# A minibinder against a Xylella acyltransferase

Let's begin with a phenylalanine. It sits in a loop of our target, right beside a glutamate, on a surface that mixes arginines with small hydrophobic side chains. The target is acyl-ACP--UDP-N-acetylglucosamine O-acyltransferase from Xylella fastidiosa, possibly just one domain of it.

The target sequence: MIGGKTKIGRNSVIGTKVTITCNADIGNNVCIGKESKINNKVRIEDHVVIGESVSIGYNTHLGQSVNIGYNVHLGQSVSIGHKVHLGESVSVDDNVHIGESVSIGDYVHLGESVSIAKLACIARHASISHRACIGESVRVVEFARIAPGAIVSQ

The starting binder, 93 residues long: DKAAKELAKLLKKFEKLAKELGKNPSKKLYDKLDKSYDDSMKFMDKNGFEPPEMSPEEVVAAARKQPSGYEGDARTGLLALGRMKQALADRQQ

Computed backbone of the complex, before any changes:
């Protein structure tokens, strides 16, 4: 089901049982897997690949060439830069900013208002608590638990 | 404490898997370790156990020292086990 005023670019493929509500702006060459839900005012740039059973909240922006795995949840007002990879079963809370070329492993949780600078690498099962800031090119190891508001830089 | 006893069982399972992964790296063992971690964290969350967080310095140091591949995953698993054991110890005091 595709809501009113939604735009979908050339060569984009929308899977079965996908819900796209109103005012979404979906670019060219985008793939959206089955059973995914795209909420109001979501903007998805060109060449984005979205897996199955993904939920994308209101006013969220996906930059060019972003790859999102199966069963990912993106909250409201999330901003994801170009060439970002989100693994399977990632949960991203509201107001998170993810910079260009960031890699997020499977089962990662990003708390509300987390900021991840460009080129950072977050390994699977890492938990980054609300308001934490991860600096440019920082590597967060598997199973890491980052405190609320922590500033991690090299 | 019934919850503490159950967590201790979960952590023993996790420890065994992490050590075995370090000795015999394989995807099968990695997947088992991964599930054991998830089960342990869900149990801790449900029952009010809070593992200590890593300081920014610890995060940077861990990344610098991590071996590649499943051996690295085993090492970070054992580090995570230490934090989970601390949550158990804090509850029992």
């Amino acid at each position: 089901m595709i809501g009113g005023k939604t735009k979908i670019g050339r060569n984009s493929v929308i899977g079965t049982k996908v819900t796209i509500t109103c005012n979404a702006d979906i670019g060219n060459n985008v793939c959206i897997g089955k059973e995914s839900k795209i909420n109001n005012k979501v903007r998805i740039e060109d060449h984005v690949v979205i897996g199955e059973s993904v939920s994308i909240g209101y006013n969220t922006h996906l930059g060019q060439s972003v790859n999102i795995g199966y069963n990912v949840h993106l909250g409201q007002s999330v901003s994801i830069g170009h060439k970002v990879h989100l693994g399977e079963s990632v949960s991203v809370d509201d107001n998170v900013h993810i910079g260009e070329s960031v890699s997020i492993g499977d089962y990662v949780h990003l708390g509300e208002s987390v900021s991840i600078a460009k080129l950072a690498c977050i390994a699977r099962h890492a938990s980054i608590s609300h308001r934490a800031c991860i600096g440019e090119s920082v590597r967060v190891v598997e199973f890491a638990r980052i405190a609320p508001g922590a500033i991690v830089s090299q | 404490d019934k919850a503490a006893k159950e967590l201790a069982k979960l952590l023993k399972k996790f420890e065994k898997l992490a050590k075995e992964l370090g000795k015999n790296p394989s995807k099968k063992l990695y997947d088992k370790l991964d599930k054991s971690y998830d089960d342990s964290m869900k149990f801790m969350d449900k029952n009010g156990f809070e593992p200590p967080e890593m300081s920014p310095e610890e995060v940077v140091a861990a990344a610098r020292k991590q071996p590649s591949g499943y051996e690295g995953d085993a090492r970070t698993g054992l580090l995570a086990l230490g934090r989970m054991k601390q949550a158990l110890a804090d509850r029992q005091q």

Every structure here is predicted, and every effect comes from comparing computed interfaces, with nothing measured. A script chooses the edits and applies them to the best design so far, which I'll call the baseline.

That phenylalanine is the target's F143, and its neighbour is E142. Every residue I mention above 100 belongs to the target, and the others belong to the binder. At the start, the binder's helix 2 faces R124, H125, E142 and F143. A binder loop runs along R145, helix 3 covers a hydrophobic patch around V140 and V152, and helix 4 lies against V141 through F143.

## Helices 2 and 3 and the loop between them

Our first design has the edit P56K, and the binder is now predicted to bind less readily. P56, in helix 3, rests against the target's I151 and V152. With lysine there, the binder has no reliable placement. A plausible reading is that a long, charged side chain suits those hydrophobic partners less well than a compact ring does. We keep the starting baseline.

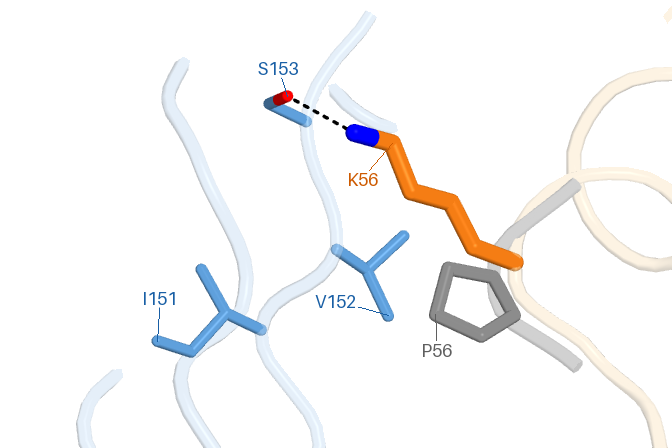
P56K beside the target's I151, V152 and S153, with the old side chain gray, the new one orange and target residues blue. The close-ups each come from a single predicted structure, whose polar contacts are dashed; the text goes by what most predictions agree on, which may be fewer bonds.

Carrying D34E and P51W, the binder is expected to attach less firmly. In the baseline, D34 on helix 2 makes a salt bridge to the target's R124 and a hydrogen bond to H125, while P51 in the loop leans on R145. The variant's position is uncertain. The longer acid may miss its partners, or the tryptophan may be too bulky, and we keep neither.

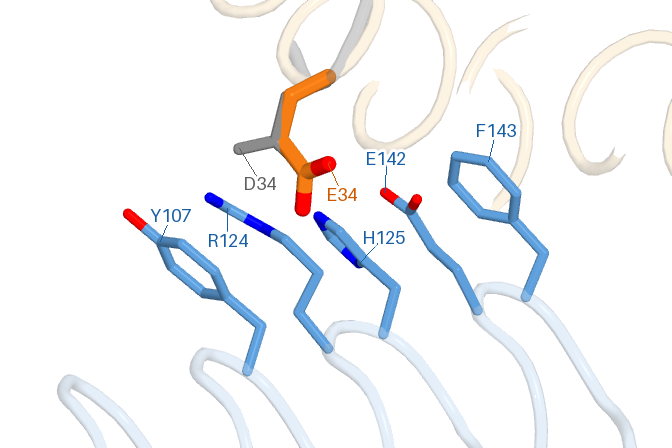
D34E laid onto the baseline pose, near the target's R124, H125 and E142.

The Y37F and E53P variant shows essentially unchanged predicted binding. On helix 2, F37 touches the target's H125 and F143 just as tyrosine does, which suggests the hydroxyl is dispensable. In the loop, E53 lies along R145, I146 and A147, whereas proline reaches only A147. The binder's R83 also loses its hydrogen bond to the F143 backbone. With no net gain, the baseline stays.

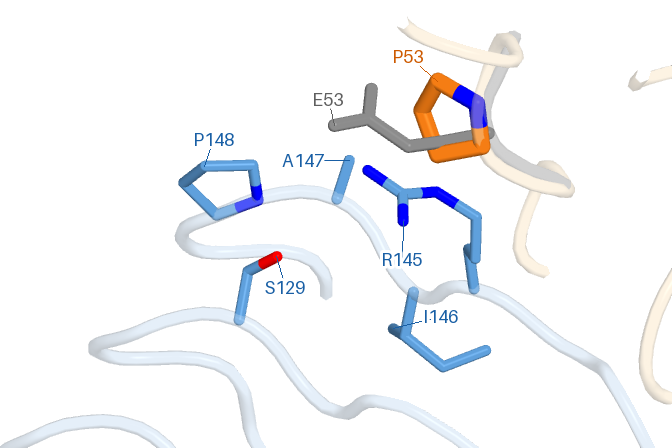
E53P alongside the target's R145, I146 and A147.

For D34A with P56V, computed binding is lower, and the binder finds no dependable pose. Alanine cannot supply the salt bridge to the target's R124. Valine stays hydrophobic next to I151 and V152, but it lacks proline's shape and backbone constraint. Either edit could be responsible, and both are dropped.

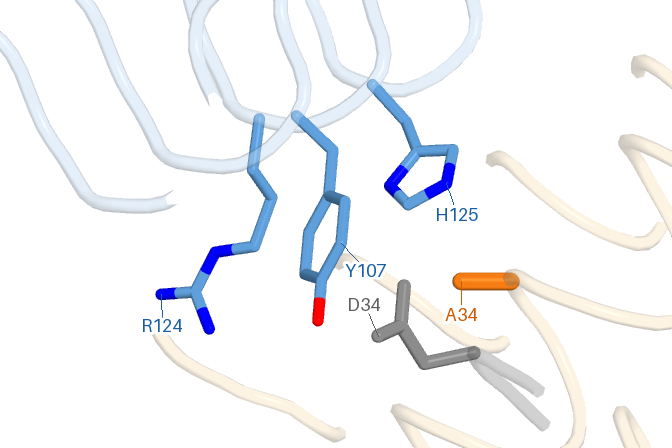
D34A near the target's Y107, R124 and H125.

One would expect the next design, V59Y with A63Q, to bind more weakly than the baseline. Both positions are on helix 3, where V59 nestles among the target's V140, I146 and V152, and A63 sits against R139 with a backbone hydrogen bond. We have no trustworthy contacts for the variant, but both side chains grow, so crowding is a reasonable guess. The baseline holds.

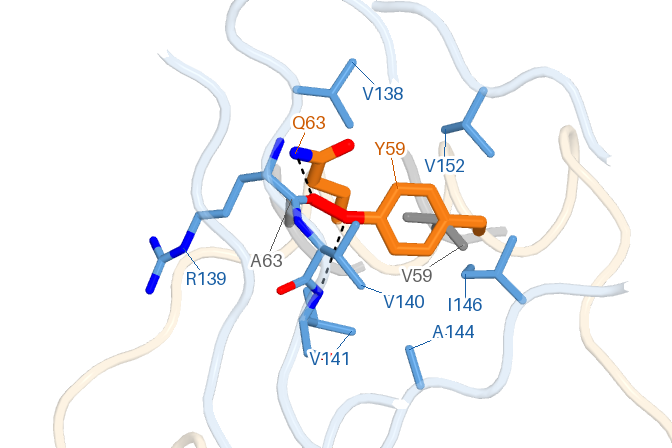
V59Y and A63Q with the target's R139, V140, I146 and V152.

## Helices 3 and 4 around the target's V140 to F143

Give the binder K65N and T76A, and it is predicted to bind more readily. Position 65, on helix 3, makes no lasting target contact before or after. On helix 4, threonine touches V141, while alanine settles against E142 and F143. The binder's Q66 picks up V141, and E53 lets go of I146. Perhaps the smaller side chain lets helix 4 seat better, though we can't separate the two edits. Both enter the baseline.

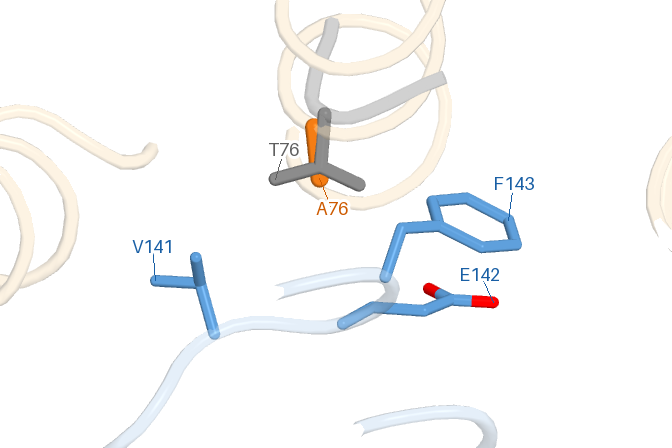
T76A beside the target's V141, E142 and F143.

With M54Y and V59D, the binder is modelled to attach far less firmly. M54, in the loop, touches the target's A144 and pairs its backbone with that of R145. V59 faces the hydrophobic patch, where an aspartate would probably have to shed water with no charged partner in return. The tyrosine might disturb the loop as well. No clear pose emerges, and we discard the pair.

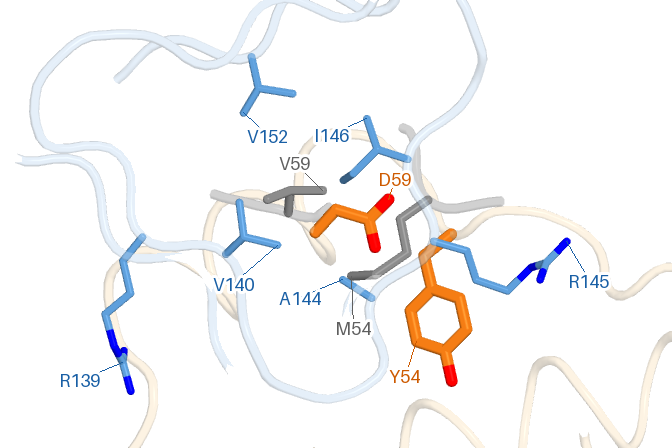
V59D and M54Y laid onto the baseline pose, with the target's V140, A144, R145 and V152.

The D73N variant shows greatly improved predicted binding. Here we have a single edit, so we can assign the credit. D73 on helix 4 holds a negative charge close to the target's E142. Asparagine is nearly the same size but neutral, and it hydrogen-bonds to that glutamate, apparently turning repulsion into attraction. The gain comes even though the binder's Y30 loses touch with R124 and D34 stops packing against H125. This becomes the baseline.

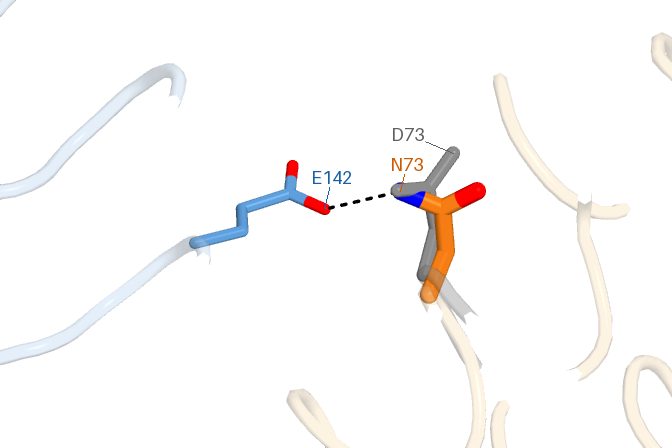
D73N next to the target's E142.

For N73Y together with R83K, predicted binding is higher. Tyrosine gives up the hydrogen bond to E142 and lays its ring against the target's R124, E142 and F143. Further along helix 4, lysine loses the bond that R83 makes to the F143 backbone. The binder's Y30 switches from E142 to R124, D34 is no longer close to E142's like charge, and M54 gains V141. The broader packing at 73 seems the likelier cause, but the edits arrive together, and both are carried forward.

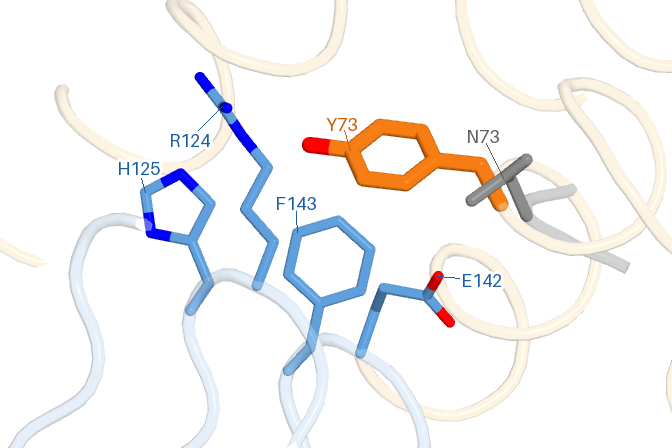
N73Y among the target's R124, H125, E142 and F143.

We would expect V60E with Y73N to bind more weakly than this baseline. Asparagine recovers its bond to the target's E142 but gives up the ring's packing. D34 is again near E142, while M54 loses V141 and Q66 loses a hydrogen bond to E142. Position 60, on helix 3, only grazes the target with either side chain. That points toward the ring at 73, although E60 could contribute. We keep V60 and Y73.

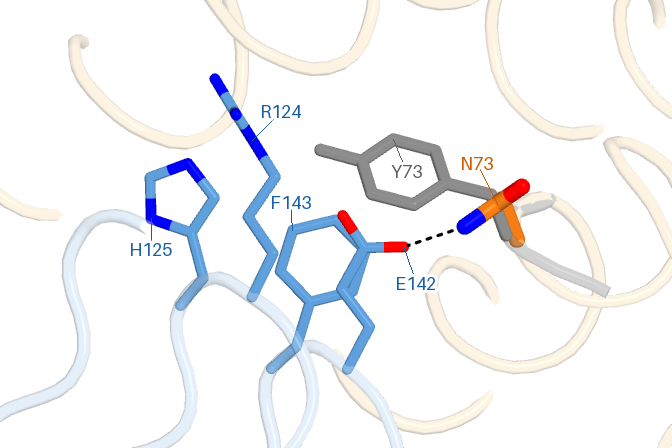
Y73N with the target's R124, H125, E142 and F143.

## Helix 2 and the binder's loops

Put in Y37K and E53P, and the binder is predicted to bind far less readily. Lysine still reaches the target's F143 but loses H125, and the binder's A76 comes away from F143. Proline again touches only A147. Since E53P does no net harm alongside Y37F, I suspect the missing aromatic ring at 37, though that comparison uses an earlier baseline. Neither edit stays.

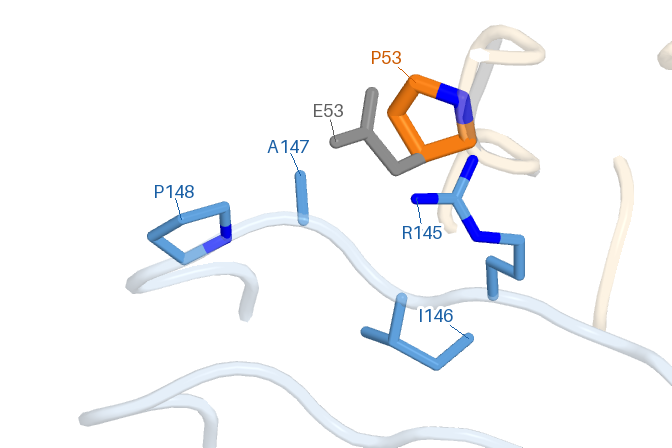
E53P near the target's R145, I146, A147 and P148.

Carrying Q66W, the binder is expected to hold on less firmly. Q66, in the loop after helix 3, hydrogen-bonds to both R139 and E142 on the target and touches V141. Tryptophan lies against R139 and V141 but makes neither bond. An amide can accept from an arginine and donate to a glutamate, and a larger surface seems a poor substitute for that. Glutamine remains.

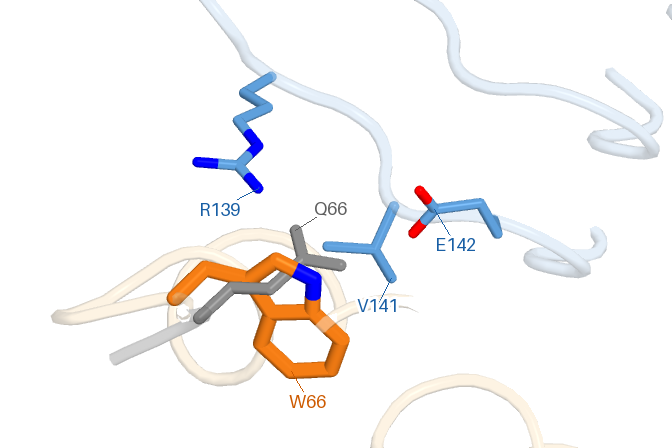
Q66W beside the target's R139, V141 and E142.

The P51R and P52Q variant shows about the same computed binding as the baseline. At this stage, P51 makes a backbone hydrogen bond to the target's R145. Arginine packs against R145 instead, bringing two positive charges together. Position 52 goes from brushing R145 to no consistent contact, and Y30 loses its packing on R124. These contacts don't explain why there is no cost. The baseline is unchanged.

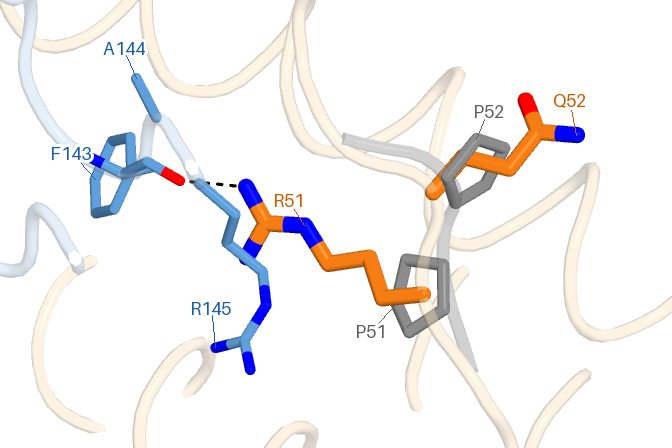
P51R and P52Q by the target's F143, A144 and R145.

## The R124 and H125 face and the V152 patch

For D34E with V59F, modelled binding is much lower, and the binder cannot be placed with confidence. The baseline's D34 pairs with the target's R124 and H125, and V59 fits against V140 and V152. Each edit keeps the general chemistry while adding size, which suggests that fit matters in at least one of these places. We take neither.

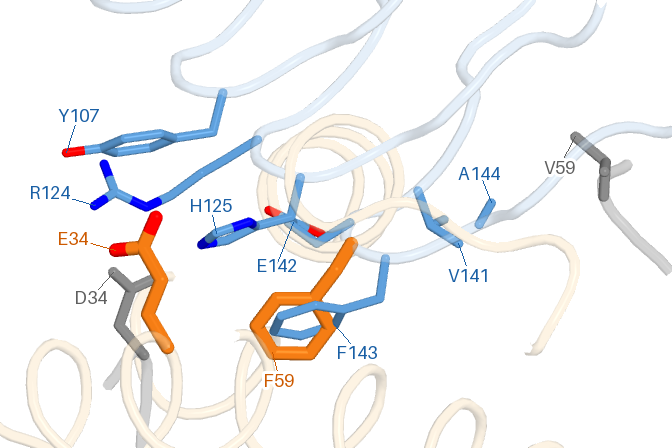
V59F and D34E laid onto the baseline pose, with the target's R124, H125, V141 and F143.

One would expect Y37L to bind far more weakly than the baseline. Y37 lies against the target's H125 and F143, and with leucine no convincing pose remains. This edit stands alone, so hydrophobic character appears insufficient here. Taken with the phenylalanine and lysine designs, it suggests that those two target rings favor a flat aromatic partner. Tyrosine stays.

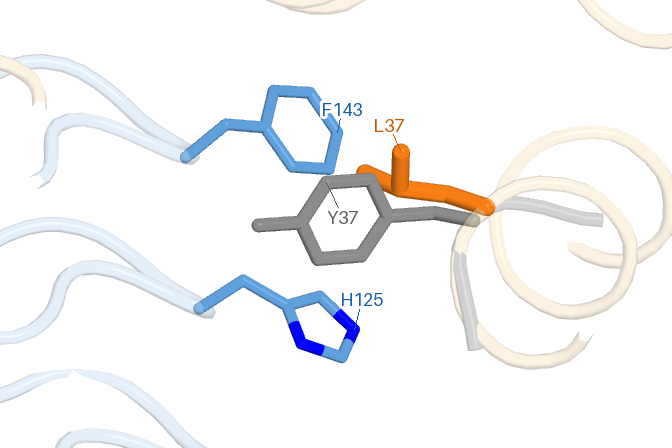
Y37L laid onto the baseline pose, beside the target's H125 and F143.

Add P51K and P56L, and the binder is predicted to bind much less readily, with no settled position on the target. The prolines being replaced contact R145 and the I151 and V152 pair, respectively. Position 51 has already accepted a positive charge in the arginine design, so suspicion falls on 56, although this pair doesn't isolate it. Both prolines remain.

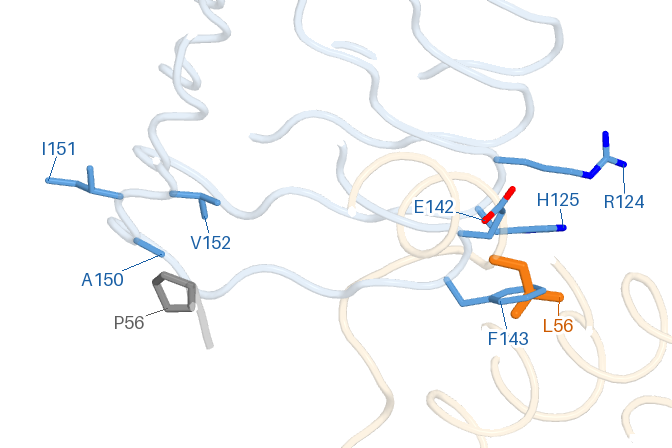
P56L laid onto the baseline pose, with target residues including A150, I151 and V152.

Carrying Y30Q and Y73F, the binder is expected to attach about as firmly as before. F73 keeps the packing on the target's R124, E142 and F143, so the ring seems to matter more than its hydroxyl. Q30 touches R124 without tyrosine's hydrogen bond. Nearby on the binder, D31 gains a salt bridge to R124 and L33 meets F143, but K27 brings a like charge near R124. The loop also loses contacts with R145 and I146. Gains and losses may cancel, and the baseline stands.

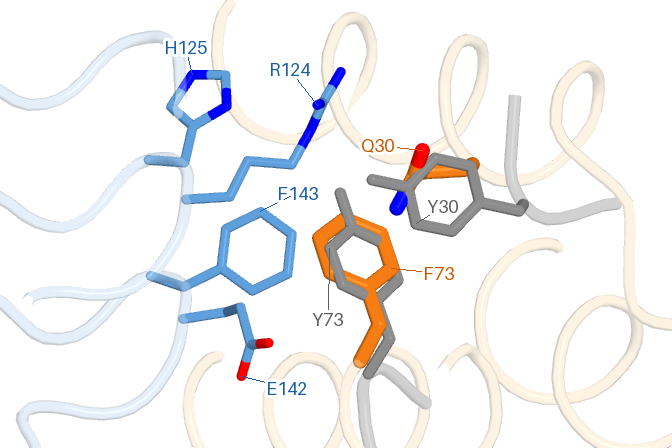
Y73F and Y30Q around the target's R124, H125, E142 and F143.

The V59E variant shows sharply reduced predicted binding. Valine sits against the target's V140 and V152, and with glutamate the binder has no reliable pose. This single edit shows that position 59 is sensitive in its own right, probably because a longer, charged side chain fits poorly on a snug hydrophobic patch. We keep valine.

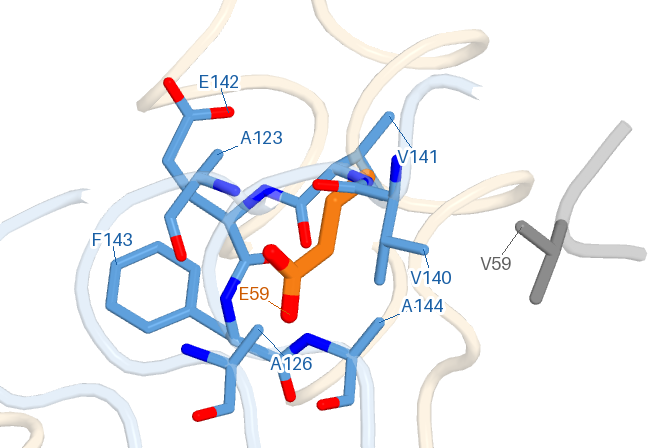
V59E laid onto the baseline pose, with target residues including V140, V141 and A144.

## The whole interface

The best design overall is the one that introduces N73Y and R83K. Relative to the start, it carries K65N, T76A, D73Y and R83K. Its predicted binding is far better, and its interface is modelled with confidence, though whether it really binds is unknown.

Its sequence: DKAAKELAKLLKKFEKLAKELGKNPSKKLYDKLDKSYDDSMKFMDKNGFEPPEMSPEEVVAAARNQPSGYEGYARAGLLALGKMKQALADRQQ

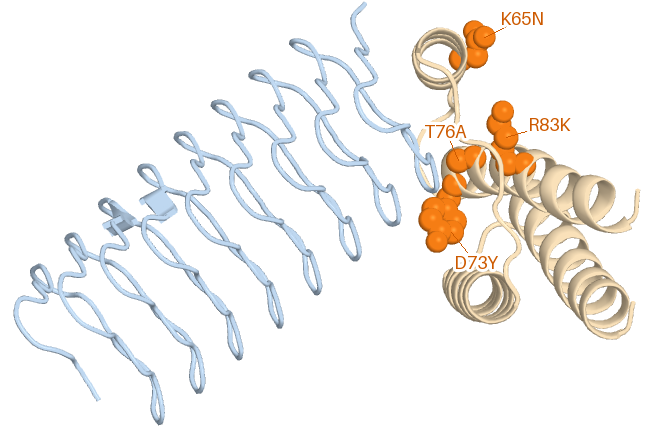
The final complex, with the target pale blue, the binder pale orange and the side chains that differ from the start as orange spheres.

So what does this target want? Around its F143, the predictions favor aromatic rings at binder positions 37 and 73, one also meeting H125 and the other R124 and E142. Tyrosine serves at both, and phenylalanine appears acceptable. The clearest gain comes from replacing the acid at 73, beside E142, with a neutral side chain. Alanines at 76 and 80 complete this face, although neither is tested alone.

Among the polar contacts, the predictions favor glutamine at 66, bridging the target's R139 and E142. They also lean toward aspartate at 34, facing R124, and proline at 56, against I151 and V152, though those two preferences rest on paired edits. At 59 they favor a compact hydrophobic valine against V140 and V152. The loop from 51 to 53 looks more forgiving, while M54 supplies a backbone pairing with R145 that is probably worth preserving.

On this computed evidence, avoid a negative charge at 73, a nonaromatic side chain at 37, the loss of hydrogen bonding at 66, and an acid or, probably, a bulky ring at 59.